The target was a bacterial RNase H type-1 domain-containing protein.

Target sequence: MPNKITIYTDGGARGNPGPAAIGVVIYGVGEKPLRQVGEHIGNATNNQAEYQALIRGLKEAESLEAKELTCFLDSELVVRQLTGKYKVKEQELKLLAAEVFKLSNKFLSVEYKHVPREKNKLADKLVNEALDEST

Starting minibinder: QLKELFDYLFDLLFKYNANRNYKANGDEEEEEEEEEYDEDEYEEYKYEYGMYIEDGKLYDKNGEEVDIYDAFYLFEKLAKLLQQ

Predicted complex (target, then binder):
């Protein structure tokens, strides 16, 4: 089992709120993903979907028994919220953020970093494929 | 009152998480100085409800340490009550 993993997540909705999906890609040492998840999550806002993608990624990391995580998100807002720079105001987002806090506390370290969309293509593809299948 | 307690407990958990991660994010802070967490709001809640974060640990109004997982559990219970 890998001690350190890299997680790429993306969440999106068609409408805000609207039909939503998540994409999660986990890498260990090699270039080939250890895990790929694309999943419809019902109706959500874009920010809710971003948080739900991260929650799923953290659960997958726990099942892999990873200890040190680097999480890449293409949502700069969510990264700033998780690193203590921005407030979380919405009640639904507070629920999701608290779940992230609880899950992240199980690992030795978790880093959150912003990544441009063009460097998050596989996660984005998983989101779009899940949305296309549900409609 | 229930909503206010929910918001208070969330702000405690948020601060706990931020203290845990602040070293990993220091370099990013130097480039982005906008949209800050409001310490004055946290201080108002601390005064009113008495719980606080100090040195990465949670304490109650009597200065007794609270297990952070008990705080997560309480938050989840409050969330369910608000959804009813």
């Amino acid at each position: 089992m890998p001690n350190k993993i890299t997680i790429y997540t993306d969440g999106g909705a068609r409408g805000n709120p609207g039909p939503a999906a998540i994409g999660v890609v986990i890498y260990g040492v090699g270039e080939k993903p250890l895990r790929q998840v694309g999943e419809h999550i019902g109706n959500a806002t874009n920010n809710q979907a971003e948080y739900q993608a991260l929650i799923r990624g953290l659960k997958e990391a726990e099942s892999l028994e990873a200890k040190e995580l680097t999480c890449f998100l293409d949502s700069e807002l969510v990264v700033r919220q998780l690193t203590g720079k921005y407030k979380v105001k919405e009640q639904e987002l507070k629920l999701l953020a608290a779940e992230v806090f609880k899950l992240s506390n199980k690992f030795l370290s978790v880093e959150y970093k912003h990544v441009p969309r063009e460097k998050n293509k596989l996660a984005d593809k998983l989101v779009n494929e899940a949305l296309d299948e549900s409609t | 009152q229930l909503k206010e307690l929910f918001d208070y407990l969330f702000d405690l958990l948020f601060k706990y998480n931020a203290n845990r991660n602040y070293k990993a994010n220091g370099d990013e802070e130097e480039e982005e100085e906008e949209e800050e967490y409001d310490e004055d709001e946290y201080e108002e809640y601390k005064y009113e409800y008495g719980m606080y974060i100090e040195d990465g640990k949670l304490y109650d109004k009597n200065g007794e340490e609270v297990d952070i997982y008990d705080a997560f559990y309480l938050f989840e219970k409050l969330a369910k009550l608000l959804q009813q």

All structures and changes in binding described here were computed, and none was checked by experiment.

## Variant 1

F6Q/N25Y/E28D was applied to the starting design, the initial parent sequence. In the binder's first helix, Phe6 lay against target Gln91, Lys94 and Leu95, and Asn25 against target Thr83; binder loop residue Glu28 grazed target Lys85. The calculation strongly disfavored the variant. No reliable binding mode emerged, possibly because glutamine could not replace the ring's nonpolar packing.

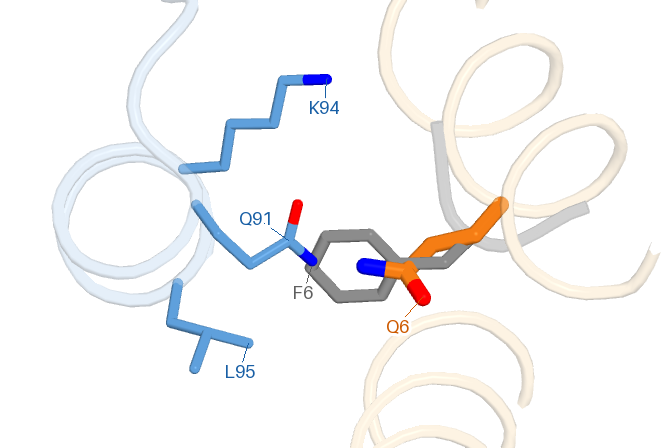
F6Q beside target Gln91, Lys94 and Leu95, with the old side chain gray, the new one orange and target residues blue. Throughout, dashed lines are the polar contacts of just the one model drawn; the text follows the consensus of the predictions, so the two can differ.

## Variant 2

F6I/R20H/E28Q changed binder Phe6 and Glu28 again, along with first-helix Arg20, which hydrogen-bonded to the target backbone at Ser104, Asn105 and Phe107. A large predicted loss followed. The binder could not be placed with confidence; histidine may be too short to reach arginine's backbone partners.

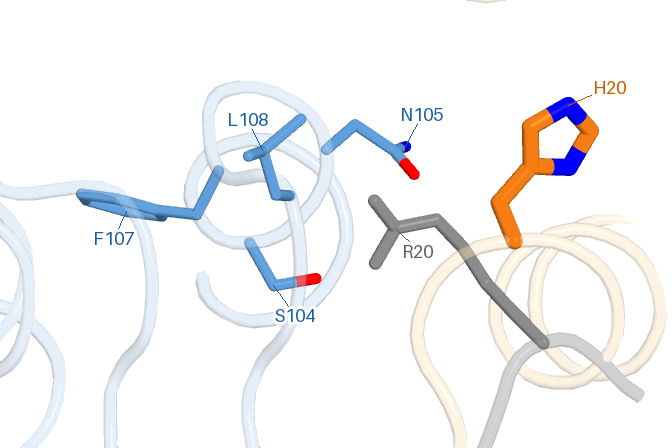
R20H near target Ser104, Asn105 and Phe107.

## Variant 3

N21Q/E44K/Y45K lengthened binder Asn21, which only brushed target Leu82, Val110 and Tyr112, and replaced two second-helix residues lacking steady target contacts. The variant was predicted to stabilize the complex and became the parent sequence. Binder Gln21 packed against target Thr83 and Tyr112 and hydrogen-bonded to the Val110 backbone. Its extra methylene plausibly brought the amide within reach of that strand, although the lysines, which made no lasting contact, may also have contributed.

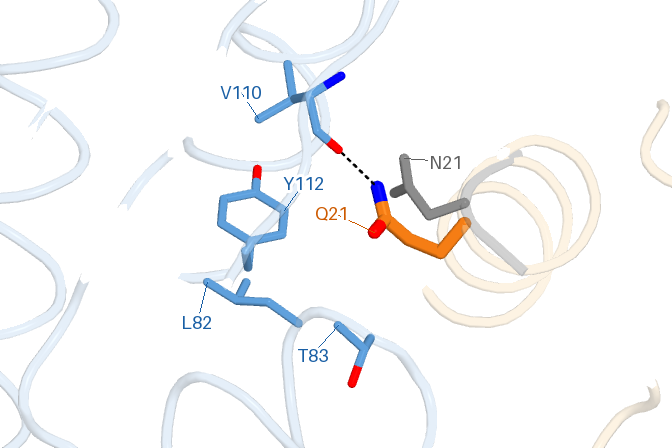
N21Q among target Leu82, Thr83, Val110 and Tyr112.

## Variant 4

Y16A/Y69N/F72N removed three binder rings. Tyr16 and third-helix Tyr69 both hydrogen-bonded to target Asn105, while Tyr69 also touched target Lys102 and binder Phe72 covered target Phe101 and Lys102. The predicted effect was strongly negative. Of the new residues, only Asn72 held a contact, with target Lys102, and binder Arg20 stopped packing against target Asn105. The smaller side chains probably left this target helix poorly covered.

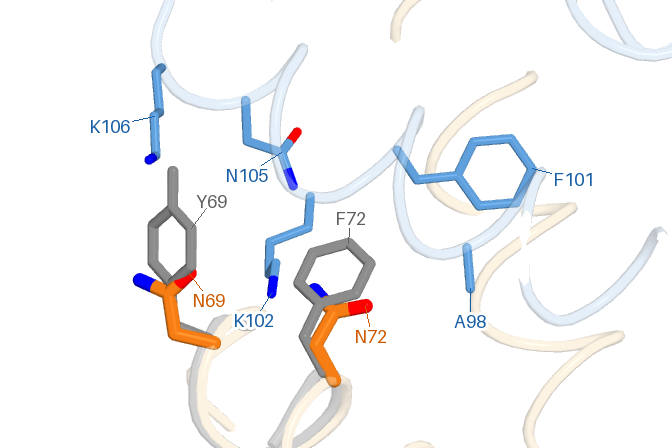
F72N and Y69N opposite target Phe101, Lys102 and Asn105.

## Variant 5

F10Q/Q21F/N25K altered the binder's first helix, where Phe10 nestled among target Val88, Lys94, Ala97 and Phe101, Gln21 bonded to target Val110, and Asn25 skimmed target Glu111. These edits were predicted to destabilize the complex greatly. No dependable arrangement was found. Putting an amide in a largely nonpolar site and removing one from a hydrogen-bonding site could both have cost.

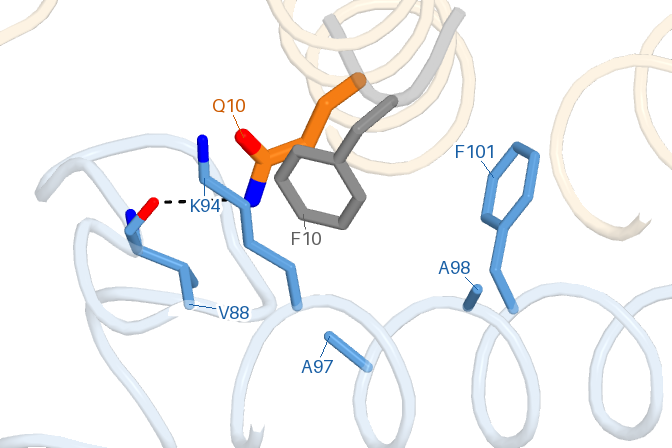
F10Q amid target Val88, Lys94, Ala97 and Phe101.

## Variant 6

E28S/Y47K/L58I changed binder residues in a loop, the second helix and a strand, none in steady contact with the target. The result was a predicted gain, and all three edits were carried forward. The replacements formed no lasting contacts either, so the interface did not explain the gain. Reduced negative charge or altered internal packing may have mattered.

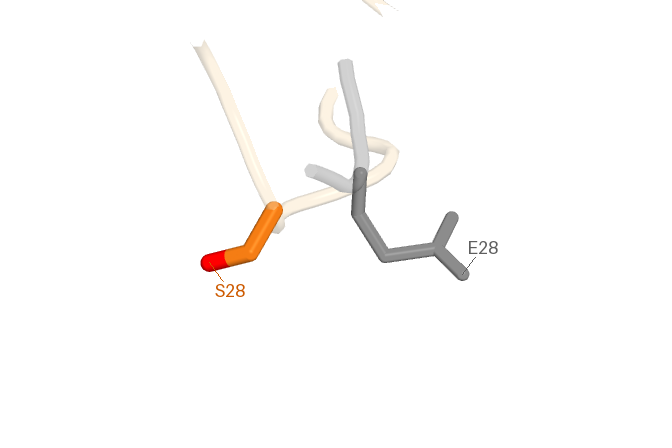
E28S, with the old binder superposed on the new pose and no target residue near enough to draw.

## Variant 7

L13F/F14R/Q21N shortened binder Gln21, the partner of target Val110, and changed two other first-helix residues: Leu13 grazed target Phe101, and Phe14 rested on target Gly84 and Phe101. The predicted loss was large. Binder Phe13 and Arg14 both met target Phe101, and Arg14 bonded to the target backbone at Gly84 and Tyr86. However, binder Asn21 scarcely reached target Val110, and binder Asn17 lost its bond to target Leu82. The new contacts apparently could not compensate.

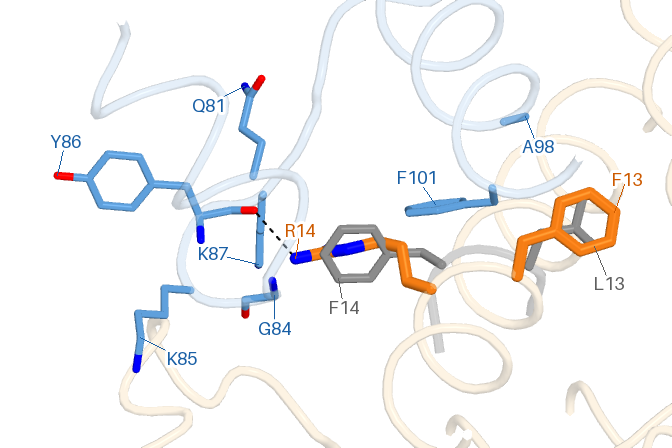
F14R and L13F near target Gly84, Tyr86 and Phe101.

## Variant 8

D7E/L13G/E33K edited binder Asp7, salt-bridged to target Lys94; Leu13, at the edge of target Phe101; and loop residue Glu33, which leaned on target Lys85. The combination was heavily disfavored by the calculation, and its placement was uncertain. Glycine may have weakened the first helix, and the new lysine may have repelled target Lys85.

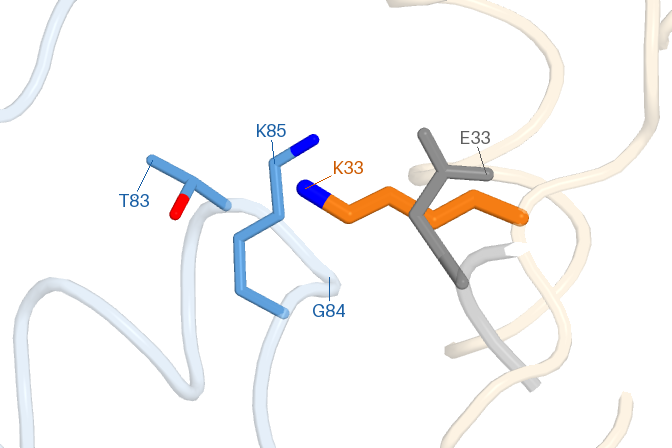
E33K overlaid on the earlier design's pose, beside target Thr83, Gly84 and Lys85.

## Variant 9

L13R/R20Y/E76D replaced binder Leu13, beside target Phe101, and Arg20, bonded to the target backbone at Ser104 and Phe107. It also shortened third-helix Glu76, which paired with target Lys102 near target Glu99. The predicted effect was sharply negative. No trustworthy complex was obtained, though losing arginine's hydrogen-bond donors at position 20 was a plausible cause.

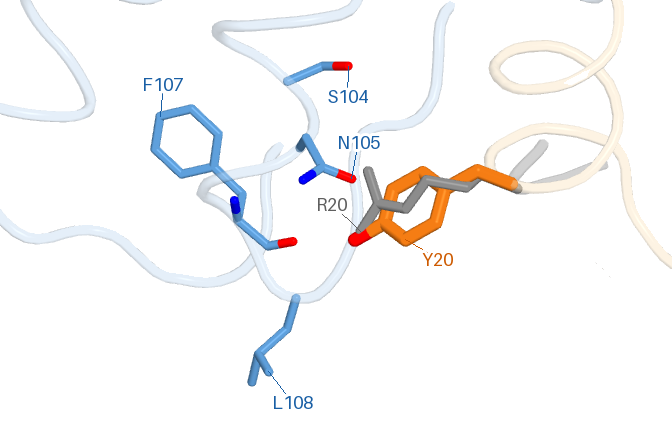
R20Y overlaid on the earlier design's pose, near target Ser104, Asn105 and Phe107.

## Variant 10

F6L/F10Y/L13R changed the two binder phenylalanines flanking target Lys94, plus Leu13 near target Phe101. The variant was predicted to destabilize the complex substantially. Its contacts could not be assigned reliably. Leucine offers less surface than phenylalanine and tyrosine's hydroxyl is costly to bury, but Arg13, shared with the previous variant, could equally have been responsible.

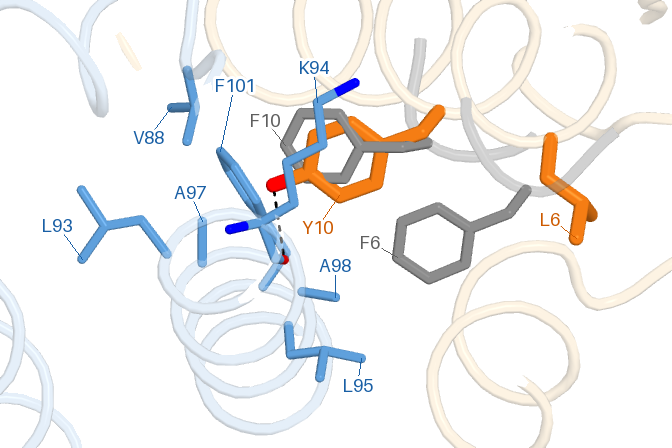
F10Y and F6L facing target Val88, Lys94, Leu95 and Phe101.

## Variant 11

D7N/Y16L/R20Y altered three polar links: binder Asp7 to target Lys94, Tyr16 to target Asn105, and Arg20 to the target backbone. The calculation disfavored it by a wide margin. In the binder, Asn7 made a hydrogen bond in place of the salt bridge, Leu16 lost contact, and Tyr20 only brushed target Ser104 and Val110. Binder Tyr69 also lost its bond to target Asn105, suggesting that the contacts there supported one another.

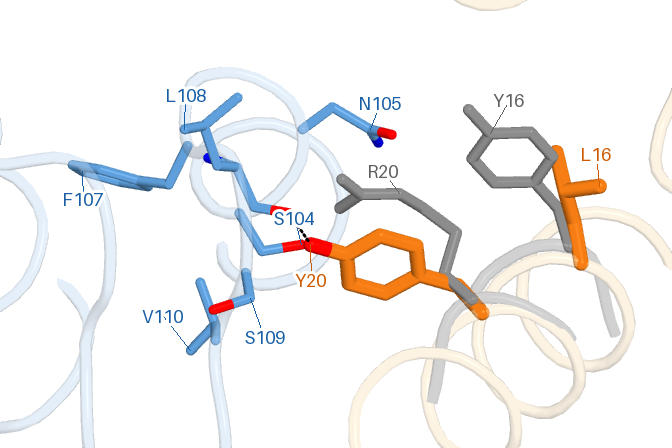
R20Y and Y16L around target Ser104, Asn105, Phe107 and Val110.

## Variant 12

K3L/R20M/Q21W replaced binder Lys3, which touched target Gln91 near the like-charged Lys94, and binder Arg20 and Gln21, both bonded to the target backbone. A predicted loss resulted. Binder Leu3 still met target Gln91, and Trp21 spread over target Thr83, Glu111 and Tyr112, but Met20 hardly reached target Asn105. Tryptophan's packing may have partly offset the missing hydrogen bonds.

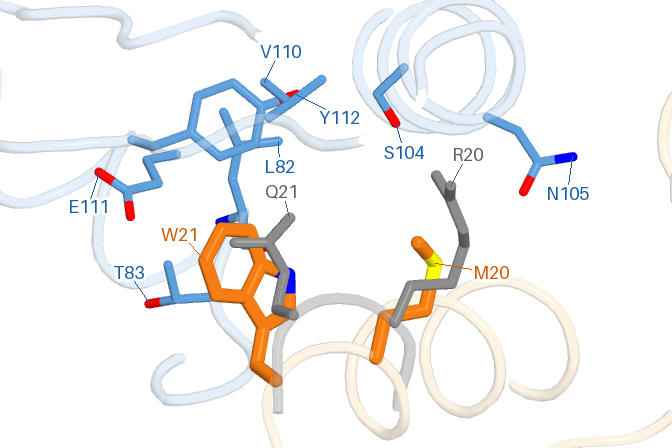
Q21W and R20M beside target Thr83, Asn105, Glu111 and Tyr112.

## Variant 13

K3L/F14H/Y42L changed binder Lys3 again, along with Phe14, which sat on target Gly84 and Phe101, and Tyr42, which had no steady target partner. The predicted effect was negative and large. The binder shifted, with His14 still against target Phe101 and now bonded to the Gln81 backbone. New hydrogen bonds appeared elsewhere too, but binder Tyr16 and Asn17 lost theirs to target Asn105 and Leu82. As with arginine, a polar residue at position 14 may have disturbed its neighbors.

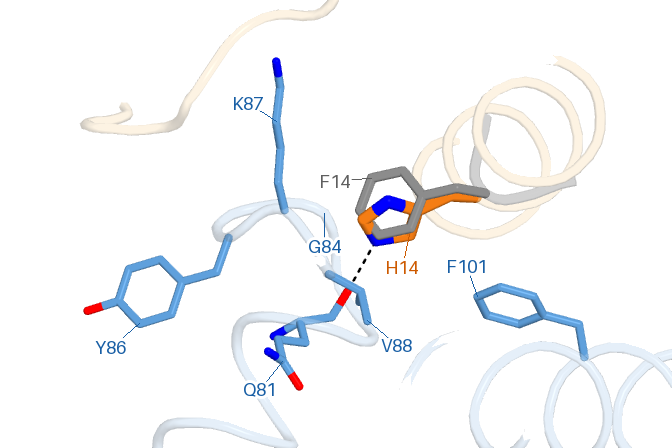
F14H near target Gln81, Gly84 and Phe101.

## Variant 14

A24I/E34L/E36L enlarged first-helix Ala24 of the binder, which just reached target Glu111, and replaced two loop glutamates without steady target contacts. The calculation favored this variant, making it the parent sequence. Binder Ile24 packed against target Ser109 and Glu111, Leu34 against target Tyr86 and Lys87, and Leu36 against target Lys87. Binder Phe14 also reached target Val88, and Tyr22 bonded to the target's Gly84 backbone. The aliphatic side chains probably widened the interface together, covering the nonpolar portions of polar residues.

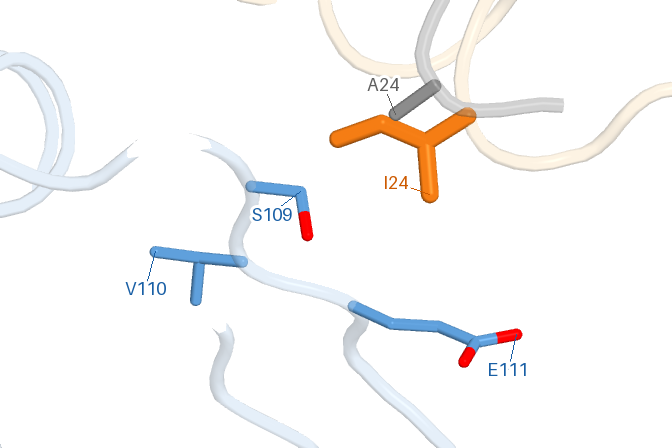
A24I alongside target Ser109, Val110 and Glu111.

## Variant 15

K3L/E30D/E33V removed binder Lys3 from beside target Lys94 and changed two loop glutamates that now had no steady target contact. A large loss was predicted. Binder Leu3 merely grazed target Gln91, and neither loop replacement engaged the target. Binder Asp7 gained a bond to target Gln91, while Tyr22 lost its bond to target Gly84. These small changes did not explain the size of the loss.

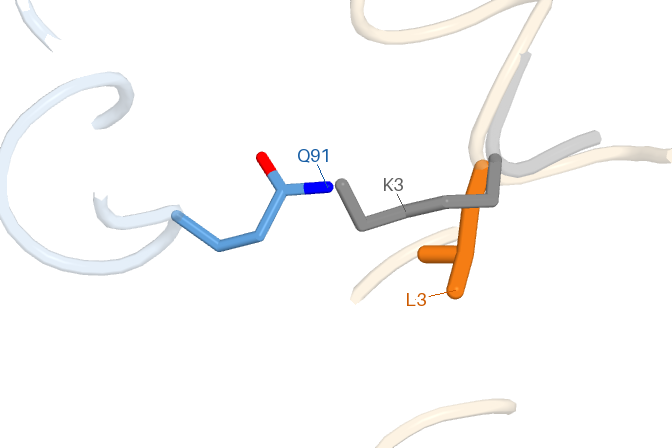
K3L next to target Gln91.

## Variant 16

E31Q/A79I/Q83K neutralized binder loop residue Glu31, salt-bridged to target Lys85, and changed two third-helix residues that skimmed target Leu95. The edits were predicted to destabilize the complex severely. None of the replacements held a contact, the binder moved, and its Tyr16 let go of target Asn105. The salt bridge may have helped position the binder, though its role was not isolated.

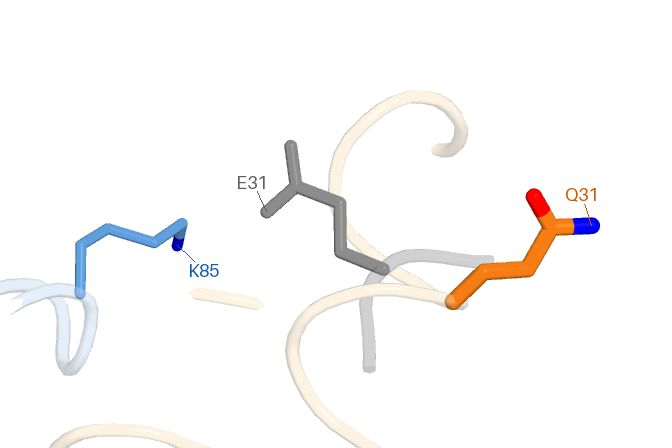
E31Q beside target Lys85.

## Variant 17

F6L/I24T/L34K changed three packing residues of the binder: Phe6 on target Gln91, Lys94 and Leu95, Ile24 on target Ser109 and Glu111, and Leu34 on target Tyr86 and Lys87. The variant was disfavored by the calculation. Leu6 and Thr24 kept only glancing contacts and Lys34 had no steady one, consistent with a need for nonpolar bulk at these positions.

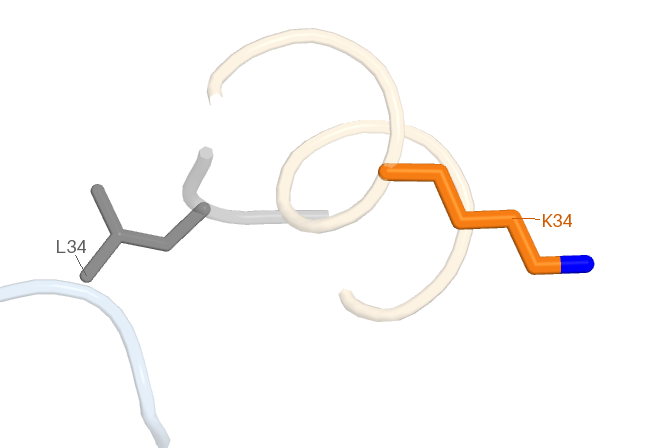
L34K, with the old binder superposed on the new pose and no target residue close enough to show.

## Final design

The best design was variant 14, which carried N21Q/A24I/E28S/E34L/E36L/E44K/Y45K/Y47K/L58I. It showed a large predicted gain over the start, and its interface was modelled with confidence.

Final sequence: QLKELFDYLFDLLFKYNANRQYKINGDSEEEEELELYDEDEYEKKKKEYGMYIEDGKIYDKNGEEVDIYDAFYLFEKLAKLLQQ

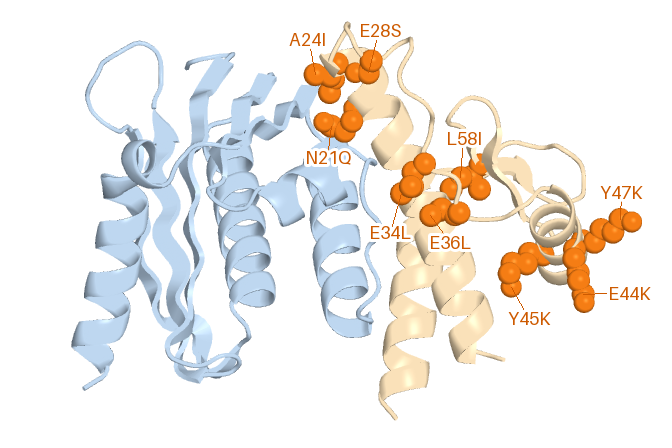
The final complex, with the target pale blue, the binder pale orange and side chains that differ from the start as orange spheres.

## What the predictions favored

The predictions favored phenylalanines at binder positions 6, 10 and 14, covering target Val88 and the helix from Gln91 to Phe101, with binder Phe72 and Phe75 alongside. Around them, binder Tyr16 and Tyr69 held target Asn105, while binder Asn17, Arg20, Gln21 and Tyr22 had donors that reached the target backbone. Acidic binder residues 7, 31 and 76 paired with target Lys94, Lys85 and Lys102, respectively. At the rim, branched aliphatic residues at binder positions 24, 34 and 36 were favored as a group.

Variants that shrank the core aromatics, made them polar, or replaced binder Arg20 or Gln21 were all disfavored, even when new contacts formed. So were all those replacing binder Lys3 or Leu13, for less evident reasons. Every retained variant made the binder less negative, but so did several rejected ones, so charge alone was a poor guide. Because edits always came in groups, each single-position preference remained an inference.